# Mutating a nanobody against translation initiation factor 2 subunit beta

The target was translation initiation factor 2 subunit beta from Candidatus Lokiarchaeota.

Target sequence: MSEEEYTKLLDRAFEKIPEGFHETDRWKIPTARLEFEGKNTLIVNFKEIIENLKRDDKHFIKFILQEVGTAGGIKGNKAILKGKQKLSTIDRLIKNYCEKFVICETCLKPDTVIIKEGRSHLLVCHACGTRHPVKL

Starting nanobody, numbered sequentially along the chain: EVQLVESGGGLVQAGGSLRLSCAASGFTSSSNAMTWYRQAPGKEREWVAAISSGGSINYADSVKGRFTISRDNSKNTVYLQMNSLKPEDTAVYYCNVRILVTEREFGSYWGQGTQVTVSS

Modelled complex:
């Protein structure tokens, strides 16, 4: 397929989709940027990840630390993990976190919140109304 | 190429019924969550109904008991049966699917929409 033909196909697709929907509905699971400080690993875009996921930073870092099996915490806009951690490991865990606590199982949209109902917590999807119990 | 084509819209009197269809191509609709949205003039898009790959179904409160979402896997098509229509249901209705396009990225695909107009 020529570049011109490809461009024409994309243009026709855009004309059939309301302009605001196509660009705003693309979403990707964030990836980490790592730096090393001595024998420790920093997730230097930690604040950006939390803002993208719209989740509690303490819950997110607790999940990461438990799954890696190491100590650490929040350091300003960054997270610190004891030991030199692989990027592939951290990115996989971010993906796992999203699948469990962010992405709606019914419609696959990330338009979700976690609410407390009594002593329990629910993942509530604002795009399709699904309510799913979660264990924090 | 992922495509969704809505059909079945039209003009109907209040209390009437319409059945919308969303024909899917380029992917298997039964393996993905399929969702109906609607947008009235001057309003933000709102969710109407969804059916998951596992067959779980949810409706917006404003349409519960009047609308039914269903799927015909042999035709790769999702339906929205709309009964007891009200003027407030007047909108362009869109079918949507969200498909994993890479290991970490979801693409959202929309049909062109079909107009539903409910006269009083």

All structures were predicted, and each outcome came from comparing computed interfaces rather than from measurement.

## Step 1: N58G

With N58G applied, contact with the target was predicted to weaken. Binder Asn58, in CDR2, had hydrogen-bonded to target Thr130. Glycine has no side chain to offer such a bond and also loosens the backbone. Either could have mattered, but no reliable pose emerged to show which. Asparagine stayed.

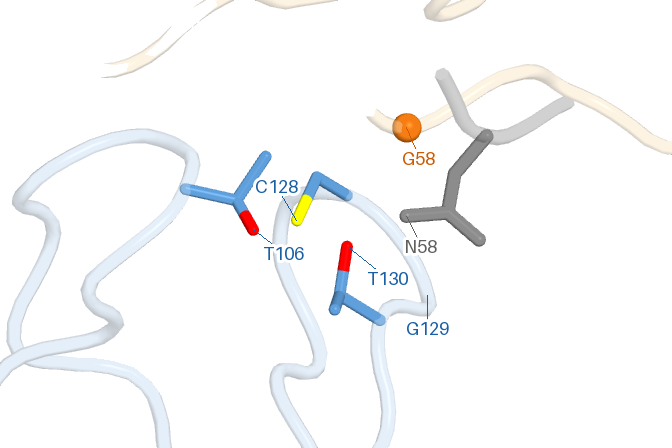
N58G near target Thr106, Cys128, Gly129 and Thr130, with the old side chain gray, the new one orange and target residues blue. Dashes in these pictures mark polar contacts in a single prediction; the text follows the consensus of the predictions, so the two can differ.

## Step 2: E105S

Computed binding was essentially unaltered by E105S. Binder Glu105, in CDR3, had lain against target Arg26 and Lys28, forming a salt bridge with the arginine. Serine only grazed Lys28. The pose shifted, costing some CDR3 backbone bonding but relieving a like-charge encounter between binder Arg98 and target Lys109. Gains and losses may have cancelled, and the mutation was not kept.

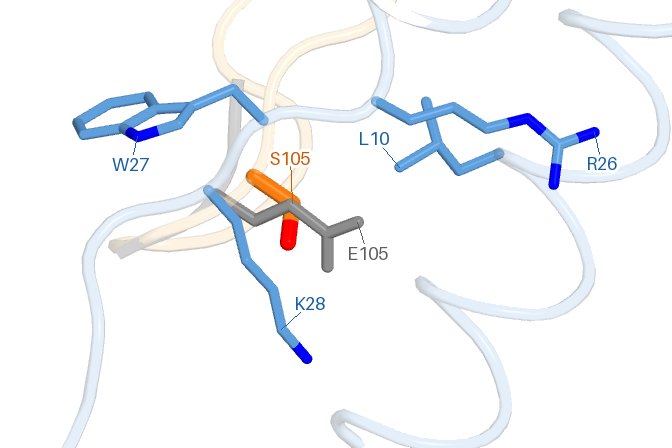
E105S with target Leu10, Arg26, Trp27 and Lys28.

## Step 3: S108N/Y109R

The model suggested that S108N/Y109R left affinity about where it was. In CDR3, Asn108 rested on target Asp25 as serine had, and added a main-chain hydrogen bond to it. Binder Arg109 lay against target Thr24, whereas tyrosine had only brushed Arg26. These additions brought no net benefit, and the starting design remained the best.

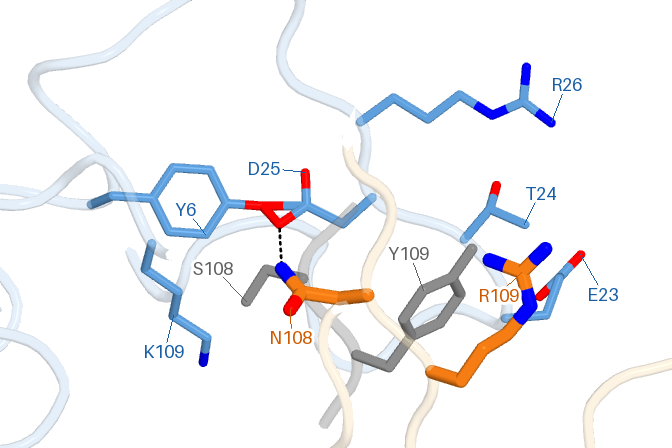
S108N/Y109R with target Tyr6, Glu23, Thr24, Asp25, Arg26 and Lys109.

## Step 4: E105G

The binder with E105G was expected to bind about as avidly as the best design so far. As with serine, the salt bridge to target Arg26 vanished and the pose moved, with binder Ser108 and Tyr109 now reaching target Glu23 and His22. The salt bridge thus appeared dispensable, though removing it gained nothing, and glutamate stayed.

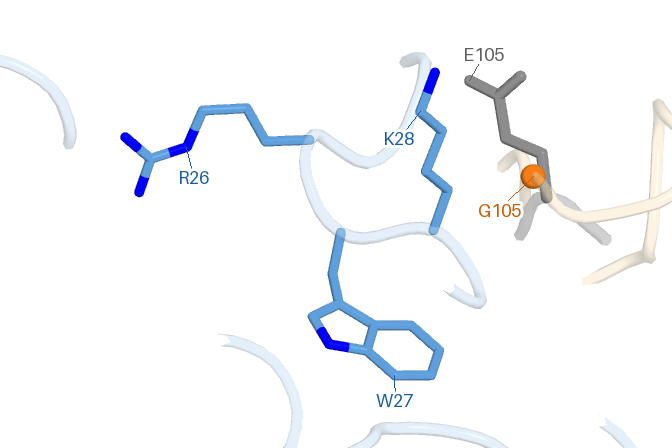
E105G with target Arg26, Trp27 and Lys28.

## Step 5: R98F

Judged against the best design so far, R98F improved predicted binding. Binder Arg98, in CDR3, had pressed against target Leu108 and Lys109, bringing two positive charges together. Phenylalanine kept that packing without the charge and extended it to Pro110. In the shifted pose, binder Tyr37 hydrogen-bonded to target Lys109, although framework contacts with target Phe21 lapsed. A nonpolar group probably suited the leucine and the hydrocarbon stem of the lysine. R98F was carried forward.

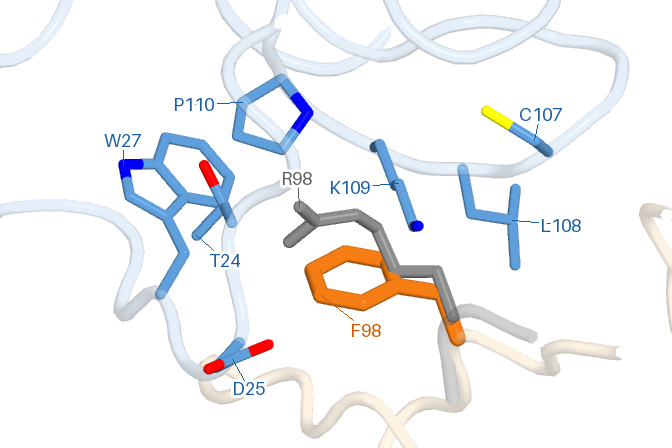
R98F with target Thr24, Asp25, Trp27, Cys107, Leu108, Lys109 and Pro110.

## Step 6: A33Y

When A33Y was applied, predicted contact with the target weakened sharply. Binder Ala33, in CDR1, had sat directly against target Cys107. A spot that fits a methyl group may lack room for a phenol ring, though the mutant gave no trustworthy pose to confirm this. Alanine was retained.

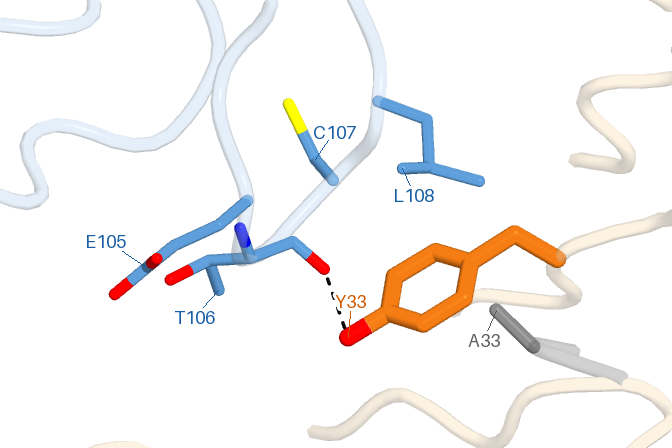
A33Y with target Glu105, Thr106, Cys107 and Leu108.

## Step 7: S56R

Tighter binding was computed for S56R. Binder Ser56, in CDR2, had made no consistent contact. Arginine reached target Glu105, packing against it and forming a salt bridge, and also hydrogen-bonded to target Thr106. Binder Arg45 regained target Phe21. Length and positive charge together seemed to bring an acidic loop residue into the interface, and S56R was kept.

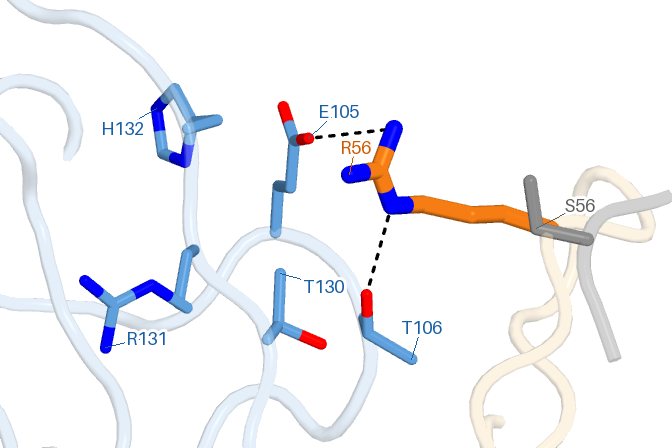
S56R with target Glu105, Thr106, Thr130, Arg131 and His132.

## Step 8: F106L

The model put affinity far lower after F106L. Binder Phe106, in CDR3, had nestled among target Trp27, Ile29 and Ile103. Leucine kept the main-chain bond to Trp27 but traded Ile29 for Leu108, and binder Arg104 and Asn58 each lost hydrogen bonding to the target backbone. The smaller side chain may have filled this hydrophobic patch less well in this design. Phenylalanine stayed.

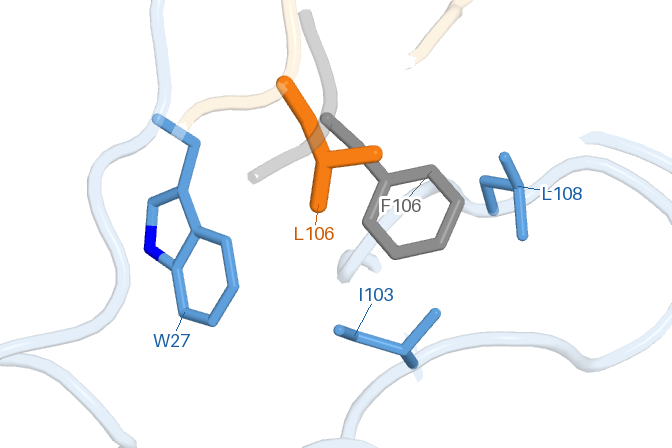
F106L with target Trp27, Ile103 and Leu108, the old binder laid onto the new pose.

## Step 9: F98M

The binder with F98M was predicted to bind more avidly than the best design so far. Methionine still lay on target Leu108 and Lys109 but gave up Pro110. The pose shifted, loosening some contacts while bringing binder Ala33, Ala50 and Arg56 against target Leu108, Cys128 and Thr106, respectively. A flexible, uncharged chain perhaps let CDR1 and CDR2 settle closer than a rigid ring allowed. Met98 was carried forward.

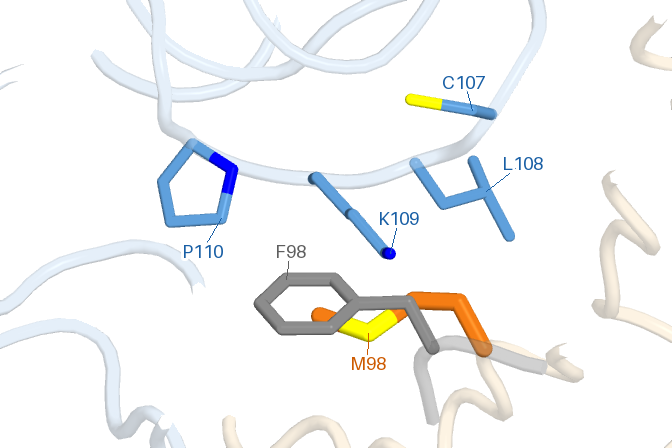
F98M with target Cys107, Leu108, Lys109 and Pro110, the old binder laid onto the new pose.

## Step 10: A33Y

Against the Met98 design, A33Y greatly diminished predicted binding. Tyrosine touched target Thr106 as well as alanine's partners, Cys107 and Leu108, but the binder moved. The ring plausibly acted as a wedge, so that touching more of the target did not mean fitting it better. The mutation was discarded.

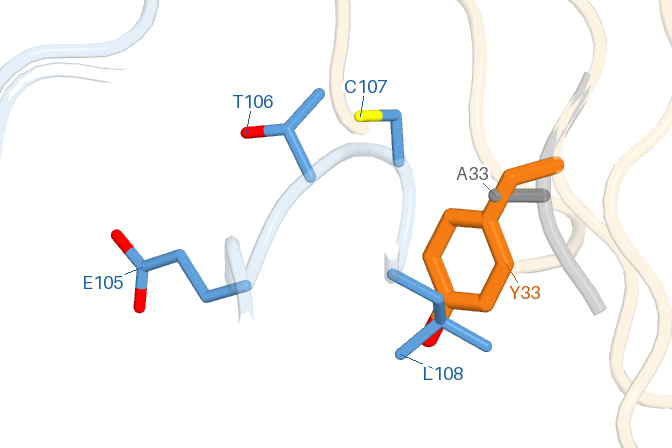
A33Y with target Glu105, Thr106, Cys107 and Leu108.

## Step 11: I57T

With I57T in place, modelled binding weakened greatly. Binder Ile57, in CDR2, had only skimmed target Thr106, and threonine made no lasting contact. The pose changed, and neighboring Arg56 lost its packing on target Glu105 and Thr106. Isoleucine may have helped position that arginine, since its own contact hardly explained so large an effect. It was retained.

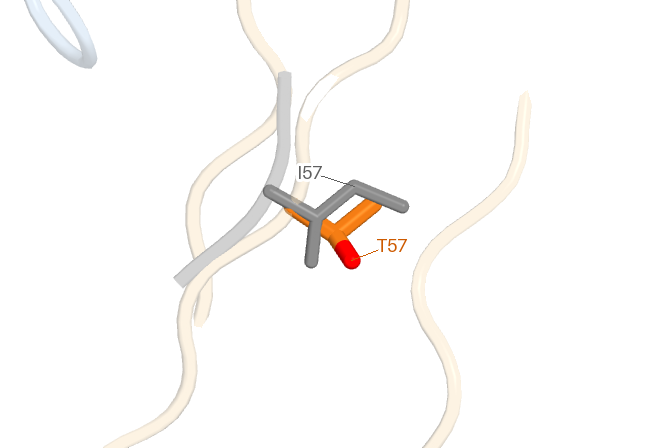
I57T, the old binder laid onto the new pose, with no target residue near enough to draw.

## Step 12: S108R

Much weaker binding was computed for S108R. Binder Ser108 had held target Asp25 through the main chain, and arginine added packing and a salt bridge. However, the pose shifted: binder Tyr37 lost its bond to the backbone of target Ala127, and Arg56 lost its packing. Accommodating the long side chain apparently cost more elsewhere than the charge pair returned, and serine stayed.

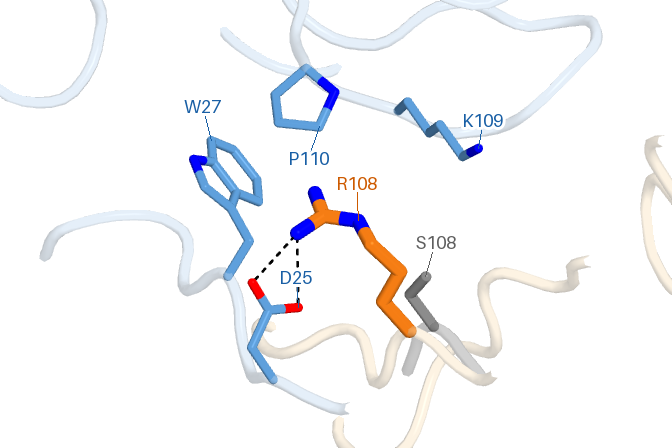
S108R with target Asp25, Trp27, Lys109 and Pro110, the old binder laid onto the new pose.

## Step 13: A33Y/F106L

The model suggested that A33Y/F106L left affinity far lower than before. Binder Ala33 had met target Cys107 and Leu108, and Phe106 had covered the patch around target Trp27. No dependable pose was found, so the loss could not be apportioned, although each mutation had already fared badly alone. Neither was kept.

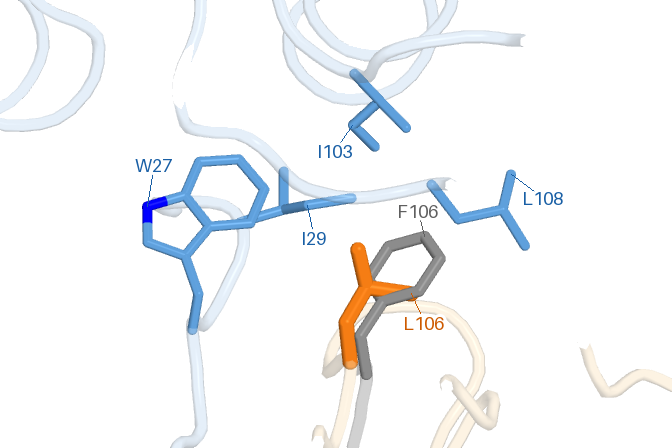
The F106L mutation of this pair, with target Trp27, Ile29, Ile103 and Leu108.

## Step 14: F106L

The Met98 binder with F106L alone was expected to bind far less avidly. Phenylalanine had spanned target Trp27, Ile29, Ile103 and Leu108. Leucine packed only on Ile103, though the main-chain bond to Trp27 survived. The pose shifted and the contacts gained in step 9 disappeared, suggesting that the ring helped seat this design. Phe106 remained.

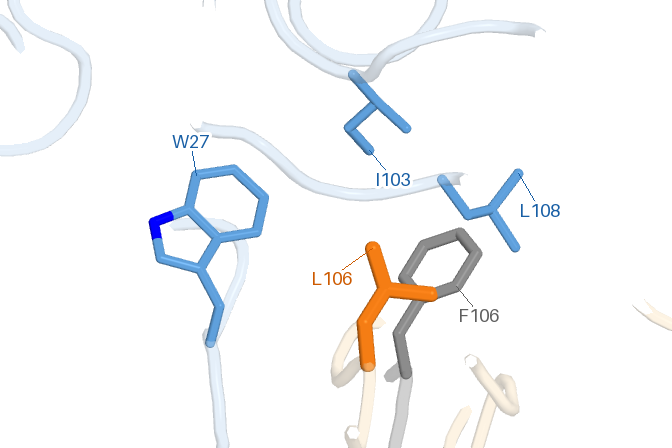
F106L with target Trp27, Ile103 and Leu108, the old binder laid onto the new pose.

## Step 15: G107L/Y109K

Relative to the best design so far, G107L/Y109K conferred improved predicted binding. These CDR3 residues had made only glancing contact, Gly107 with target Asp25 and Arg26, and Tyr109 with Arg26. Now binder Leu107 packed on target Thr24, and binder Lys109 hydrogen-bonded to the backbone of target His22. Binder Arg104 regained a bond to the backbone of target Ile29, while binder Glu105 lost its packing on Arg26. Replacing glycine may also have stiffened the loop, but neither mutation was tested alone. Both were carried forward.

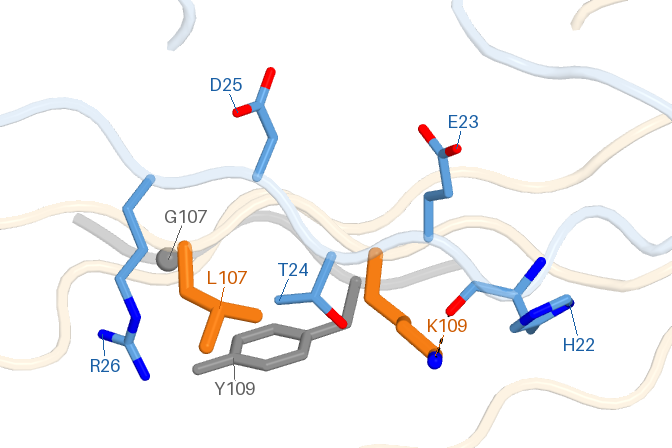
G107L/Y109K with target His22, Glu23, Thr24, Asp25 and Arg26.

## Step 16: F106L

When F106L was applied to this design, predicted binding persisted almost unchanged. Leucine again missed target Ile29 but held Trp27, Ile103 and Leu108. Binder Met98 and Leu107 gained packing on target Cys107 and Arg26, respectively, while Tyr37 and Arg104 lost hydrogen bonding. The remodelled CDR3 may have made the ring less necessary, though the contacts differed little from those in step 8. With no advantage, leucine was not adopted.

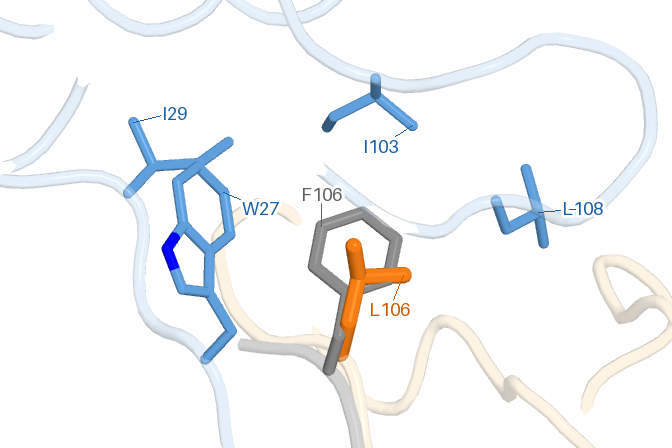
F106L with target Trp27, Ile29, Ile103 and Leu108.

## Step 17: S108Y

Computed binding fell steeply with S108Y. Tyrosine preserved serine's main-chain bond to target Asp25 and added packing and further hydrogen bonding there. The contacts did not explain the fall, although the result with arginine likewise suggested that bulk was unwelcome. Ser108 stayed.

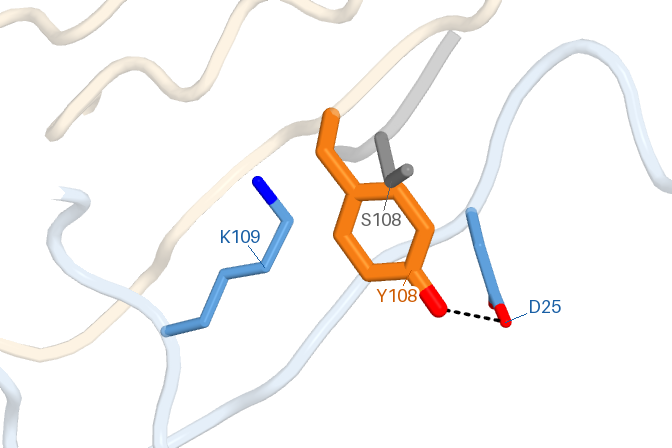
S108Y with target Asp25 and Lys109.

## Step 18: F106I/S108A

The model placed affinity much lower after F106I/S108A. Both residues kept their main-chain bonds, to target Trp27 and Asp25 respectively. Isoleucine packed on Trp27 and Ile103 but lost Ile29 and Leu108, and binder Arg104 lost a bond to the Ile29 backbone. Poorer coverage of the patch was a plausible cause, but loss of the serine hydroxyl could not be excluded. The pair was dropped.

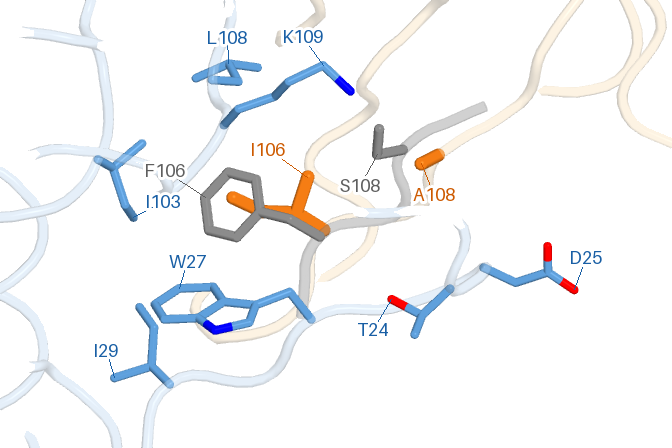
F106I/S108A with target Thr24, Asp25, Trp27, Ile29, Ile103, Leu108 and Lys109.

## What the target wants from a binder

The best design overall came from step 15 and carried S56R/R98M/G107L/Y109K. It had a confidently modelled interface and was predicted to bind far better than the starting nanobody.

Final sequence: EVQLVESGGGLVQAGGSLRLSCAASGFTSSSNAMTWYRQAPGKEREWVAAISSGGRINYADSVKGRFTISRDNSKNTVYLQMNSLKPEDTAVYYCNVMILVTEREFLSKWGQGTQVTVSS

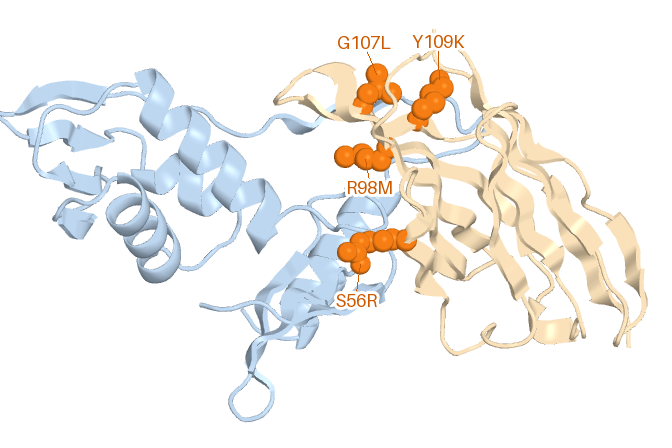
The whole final complex, with the target pale blue, the binder pale orange and side chains that differ from the start as orange spheres.

The predictions favored a CDR3 that ran along the target strand, with binder Arg104, Phe106 and Ser108 bonding through the main chain to target Ile29, Trp27 and Asp25. Phenylalanine was the most dependable residue at binder position 106, with leucine tolerated only in the final design. Leu107 and Lys109 helped as a pair, while binder Glu105 was replaceable.

Along the target loop from Glu105 to Pro110, the predictions favored an uncharged, hydrophobic residue at binder position 98, preferably methionine, along with alanine at 33 and a long cation at 56 beside Ile57. Binder Asn58 was worth keeping for its hydrogen bonds around target Cys128 to Thr130. Framework residues, left untested, supplied further contact, notably Trp47 on target Ala127 to Gly129 and Trp110 on target Phe21.

The predictions argued against a positive charge at binder position 98, glycine at 58, threonine at 57, and bulky side chains at 33 or 108, even when that bulk added contacts of its own.